# Fitting a nanobody to a Perkinsela leucine-rich repeat protein

The target is a leucine-rich repeat protein from Perkinsela sp. CCAP 1560/4, possibly a single domain of it.

Target sequence: MSTILFIALHAAESREYSTHDYIRFQRHCMLAVFDLQQTRQSINRMDKTRILRWRDDPFAVCAWRGVTCMYSIVRAIEWDTELSGDHAVRLTWMDVRWLPPTVHRVLIANQFGCKPSPASTRHFPREVTNLRMSCCALFGSIDMTVLPLSLEILDLAGNQFHGELVLANLPRSLVIMNLRRNDFHSVLVDNESLPSNFRQCALCRYQKNRVHVRTVTGAPVDGRVIVERINIFGRVYID

Starting nanobody: EVQLVESGGGLVQAGGSLRLSCVASGISFEDMPLAWYRQPPGNERDWVATIDEPMKAYADSVKGRFTVSRDNAKNTLYLQMNSLEPEDTATYYCWDYDRDIWGQGTLVTVSS

The site includes the target's helical residues H20, I23, R24, R27 and I43, a loop running from R55 to A60, and S72 on another loop. The nanobody meets it with three binding loops, CDR1 to CDR3, and part of its framework. Numbering is sequential along each chain and follows no antibody scheme.

None of these binders has been made or tested, so all structures and outcomes are predictions. Each variant is built on the best design so far, the incumbent, and compared with it.

## The binding loops around target R27, D57 and F59

What happens with P to Q at position 33, Y to S at position 97 and D to M at position 98? The variant ranks lower. In the incumbent, CDR1's P33 rests on target R27, while in CDR3, Y97 hydrogen-bonds to target D57 and D98 forms a salt bridge with target R27. The variant has no reliable pose, and no single mutation can be blamed.

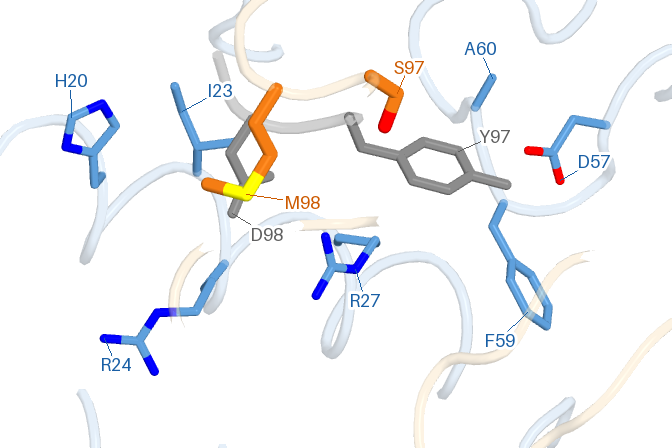
D to M at position 98 and Y to S at position 97, with old side chains gray, new ones orange, and target residues including R27 and D57 blue. These views use one predicted model apiece and draw its polar contacts as dashes; the discussion ignores those that don't recur across predictions.

How does M to L at position 55, in CDR2, fare? It ranks about level, so the incumbent stays. Methionine touches target Q37, T39 and F59, whereas leucine touches only F59, suggesting that the other contacts add little.

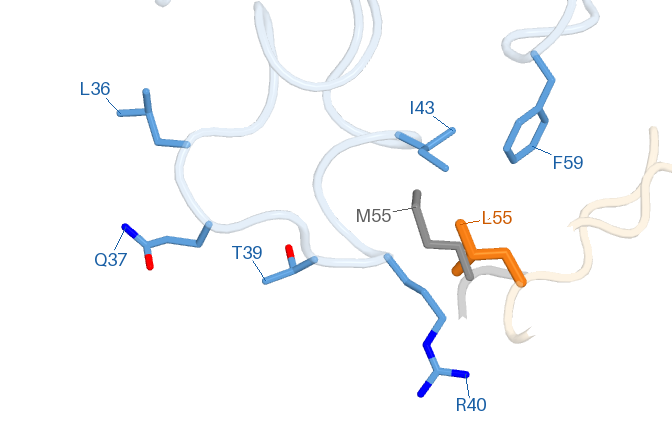
M to L at position 55, near target Q37, T39 and F59.

What about M to T at position 55 with W to D at position 95? This pair ranks far lower. The incumbent's M55 lies against target F59, and CDR3's W95 against target A60. Smaller polar groups may serve these nonpolar contacts poorly, but no dependable pose shows what changes.

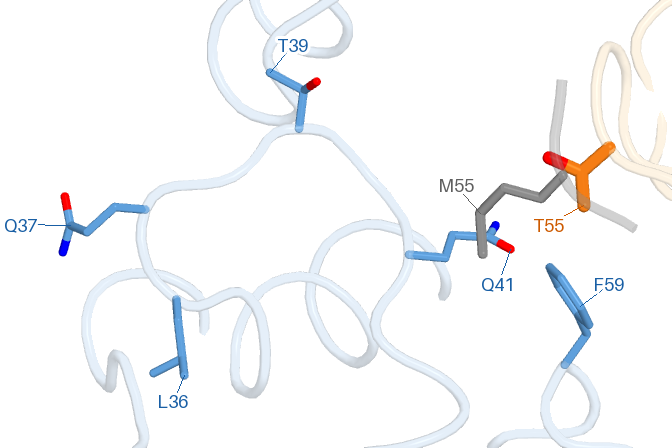
M to T at position 55, near target Q37, T39 and F59.

Where do T to V at position 50 and Y to V at position 97 leave the design? Far lower in the ranking. CDR2's T50 and CDR3's Y97 both touch target F59 in the incumbent. Each loses a hydroxyl, position 97 also loses its ring, and the variant's placement is uncertain.

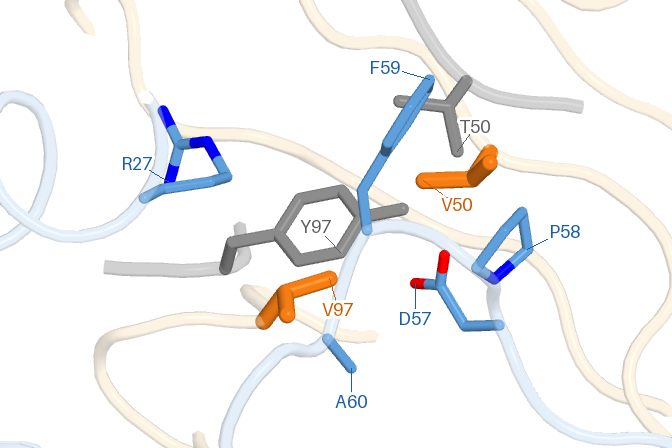
T to V at position 50 and Y to V at position 97, by target D57 and F59.

What does Y to D at position 97 do alone? It ranks far lower, with no trustworthy pose. Aspartate removes the ring that lies against target D57, F59 and A60, and its negative charge would probably repel that D57.

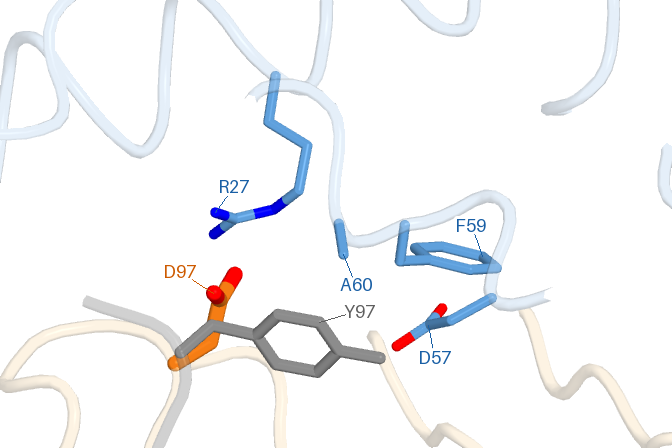
Y to D at position 97, laid onto the earlier design's pose beside target D57, F59 and A60.

And P to E at position 33? The design ranks lower. Proline touches target R27, so glutamate might seem a natural charge partner, yet no clear pose emerges. The position may have little room, or the mutation may alter the loop's shape.

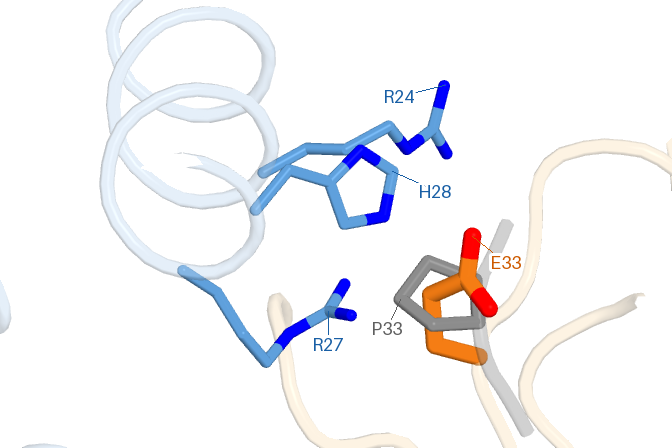
P to E at position 33, near target R24, R27 and H28.

How do P to R at position 33 and Y to H at position 97 fare together? They rank lower. Arginine could bring like charge toward target R27, and histidine may not reach target D57 as tyrosine does. Without a settled pose, both explanations are guesses.

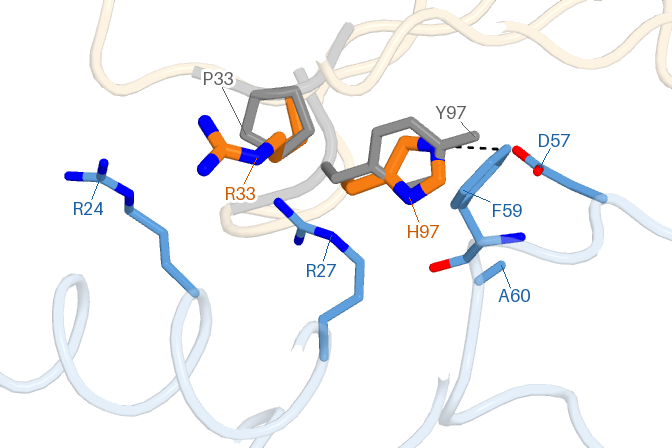
P to R at position 33 and Y to H at position 97, by target R27 and D57.

What about Y to V at position 97 by itself? This variant ranks far lower. Its contacts are uncertain, but valine offers neither a hydroxyl for target D57 nor a ring for target F59. The mutation is enough for a large drop without any change at position 50.

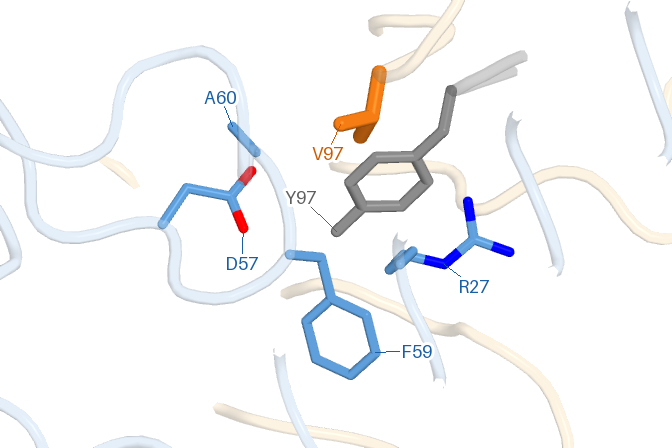
Y to V at position 97, beside target D57, F59 and A60.

What follows from Y to F at position 97? A far lower rank. Phenylalanine keeps the ring and lacks only the hydroxyl, yet the complex cannot be placed reliably. This is the clearest hint that the hydrogen bond to target D57 matters.

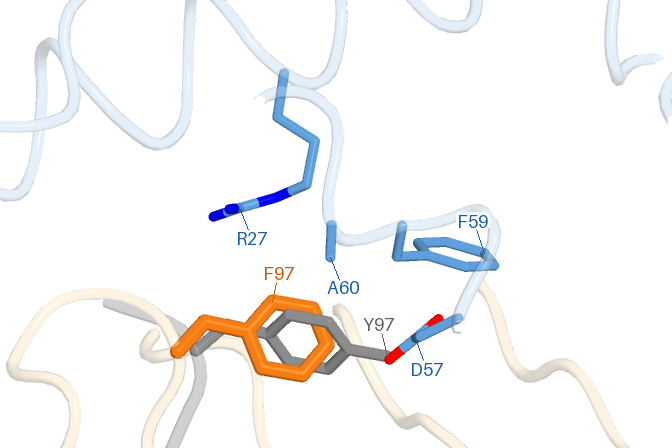
Y to F at position 97, beside target D57, F59 and A60.

How about A to W at position 57 with Y to V at position 97? The pair ranks far lower. CDR2's small A57 touches target F59, and where tryptophan would settle is unclear. Since the valine alone causes a large drop, this says little about position 57.

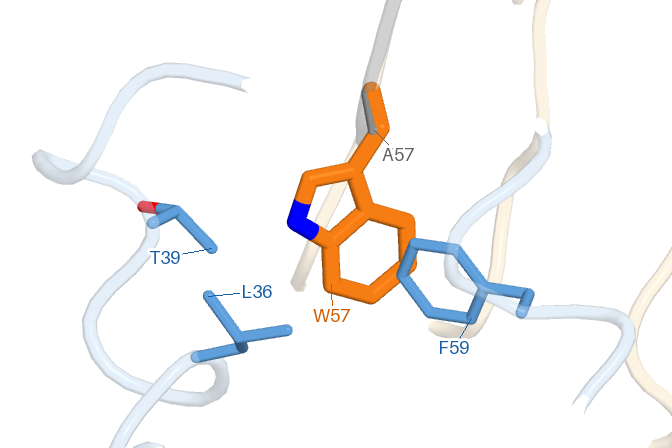
A to W at position 57, laid onto the earlier design's pose near target L36, T39 and F59.

What comes of T to N at position 50, Y to F at position 97 and D to N at position 98? They rank far lower, without a convincing pose. The binder loses its hydroxyl for target D57 and a charge facing target R27, and alters a contact with target F59. The phenylalanine alone could account for the result.

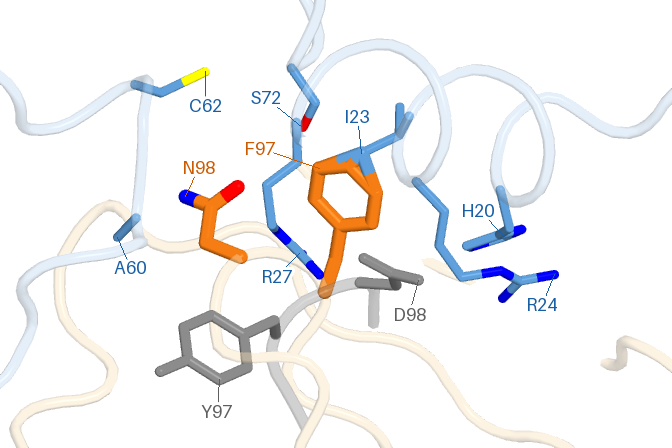
Y to F at position 97 and D to N at position 98, with target H20, R27 and A60.

And P to I at position 33 with Y to W at position 97? This design ranks far lower. Both side chains grow, one beside target R27 and the other beside target D57, and their new contacts are unresolved. Tryptophan can donate a hydrogen bond, though perhaps not from the place tyrosine does.

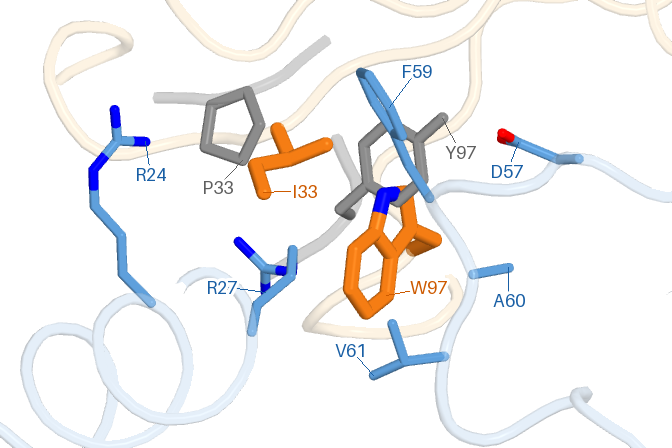
P to I at position 33 and Y to W at position 97, by target R27, D57 and F59.

## The helix face at target H20 and R24, and its surroundings

What does M to D at position 32, in CDR1, do? It ranks higher and becomes the incumbent. Methionine simply leans on target H20, while aspartate also hydrogen-bonds to it and forms a salt bridge with target R24. An acid appears to suit this basic face.

Nearby, binder E30 and D98 pick up contacts with target R24, and binder R99 with target H20. Binder A57 slips away from target F59, and binder D98 from target I23.

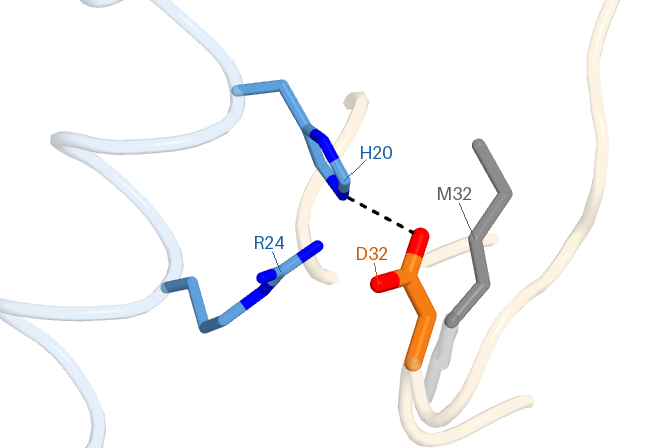
M to D at position 32, with target H20 and R24.

How do P to A at position 33 and M to I at position 55 fare? The variant ranks higher, and both carry forward. Alanine only grazes target R27, where proline rested. Isoleucine reaches target Q37 and F59, while the incumbent's methionine touches only the latter.

Binder D52 gains a salt bridge to target R27 and a hydrogen bond to target H28. These may outweigh binder E30 approaching the like-charged target D21 and binder D100 losing hold of target S72. Neither mutation can take sole credit.

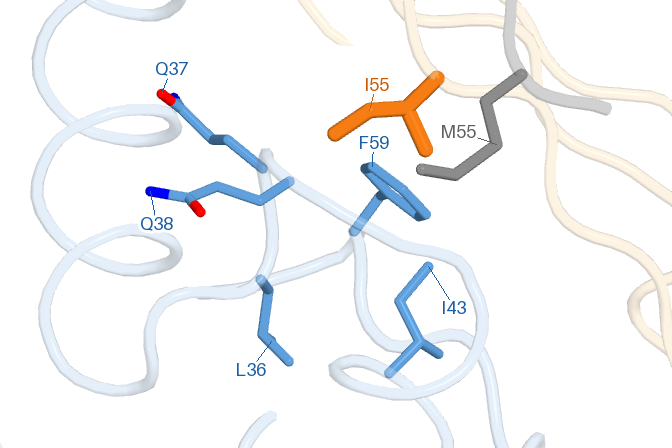
M to I at position 55, near target Q37, I43 and F59.

What about D to H at position 31 with D to T at position 100? Ranking higher, this pair becomes the incumbent. In CDR1, simple packing against target R24 gives way to a backbone hydrogen bond. In CDR3, threonine brushes target I23 and S72, where aspartate had no lasting contact. The repulsion between binder E30 and target D21 disappears, which may help, although binder W95 also loses contact with target A60.

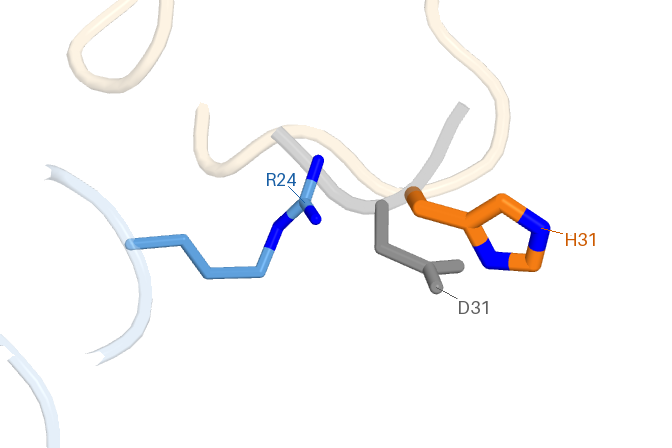
D to H at position 31, beside target R24.

## CDR3 and CDR2 along the target's loops

Where do Y to W at position 97 and D to N at position 98 land? They rank far lower, and the incumbent stays. Its Y97 hydrogen-bonds to target D57, and its D98 now forms salt bridges with target R24 and R27. A bulkier ring and a neutral amide plausibly disrupt these, though no reliable pose confirms it.

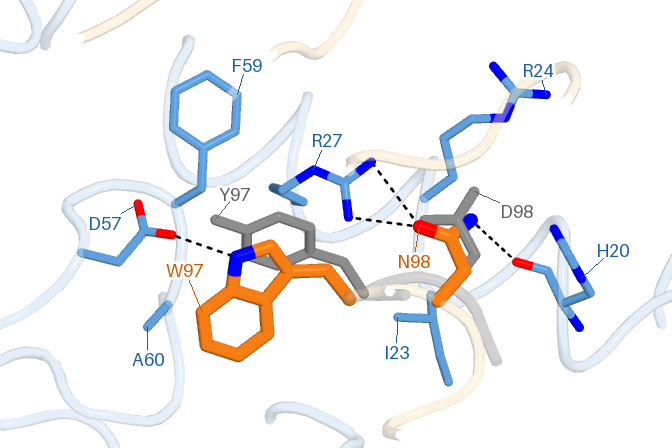
Y to W at position 97 and D to N at position 98, with target R24, R27 and D57.

What happens with K to E at position 56, A to L at position 57 and T to E at position 100? The variant ranks higher, and all three are kept. Alanine touches only target F59, whereas leucine spans the nonpolar patch of target I43, P58 and F59. Binder E100 turns threonine's glancing contacts into packing with target I23 and a hydrogen bond to target S72.

Position 56 has no stable contact before or after, so contacts explain no role for it. Binder A33 now reaches target F59, and binder D52 loses its salt bridge to target R27. Fuller coverage may explain the gain, but the mutations' effects cannot be separated.

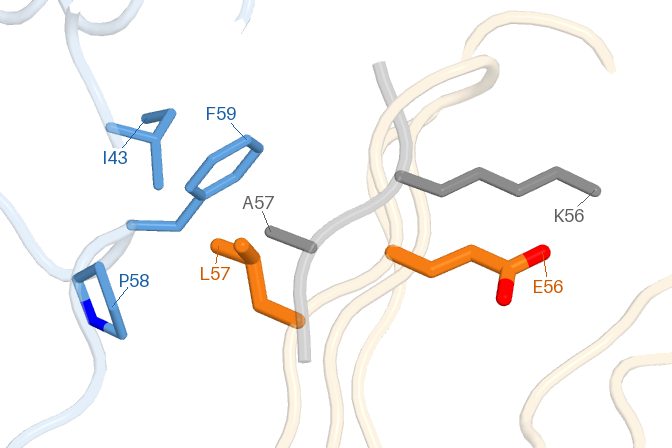
A to L at position 57 and K to E at position 56, with target I43, P58 and F59.

## The whole interface

That last variant is the best overall. It ranks far higher than the start and has a confidently predicted interface.

Final nanobody: EVQLVESGGGLVQAGGSLRLSCVASGISFEHDALAWYRQPPGNERDWVATIDEPIELYADSVKGRFTVSRDNAKNTLYLQMNSLEPEDTATYYCWDYDREIWGQGTLVTVSS

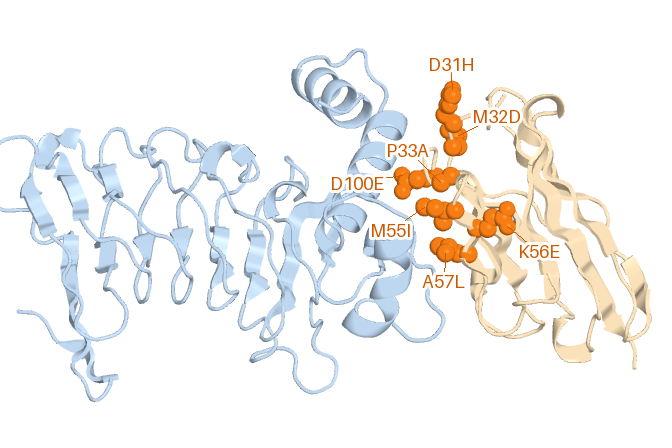
The final complex, with the target pale blue, the binder pale orange and side chains that differ from the start as orange spheres.

The predictions favor tyrosine at binder position 97, bonding to target D57 and lying against target F59. Every variant that replaces it ranks lower. Framework residues Y37 and W47, never varied, hold the same target loop.

Around target F59, they favor nonpolar binder side chains: A33, I55 and L57, alongside the original T50. Toward target R24 and R27, they favor acids at binder positions 32 and 98, with H31 adding a backbone hydrogen bond. Binder R99 meets target H20, and E100 reaches target S72. Of the mutations kept, only aspartate at position 32 is tried alone.

The predictions argue against replacing binder Y97, even with phenylalanine, and against glutamate at position 33. More tentatively, since these mutations come only in combinations, they discourage other large residues at position 33, aspartate at position 95 and loss of the charge at position 98.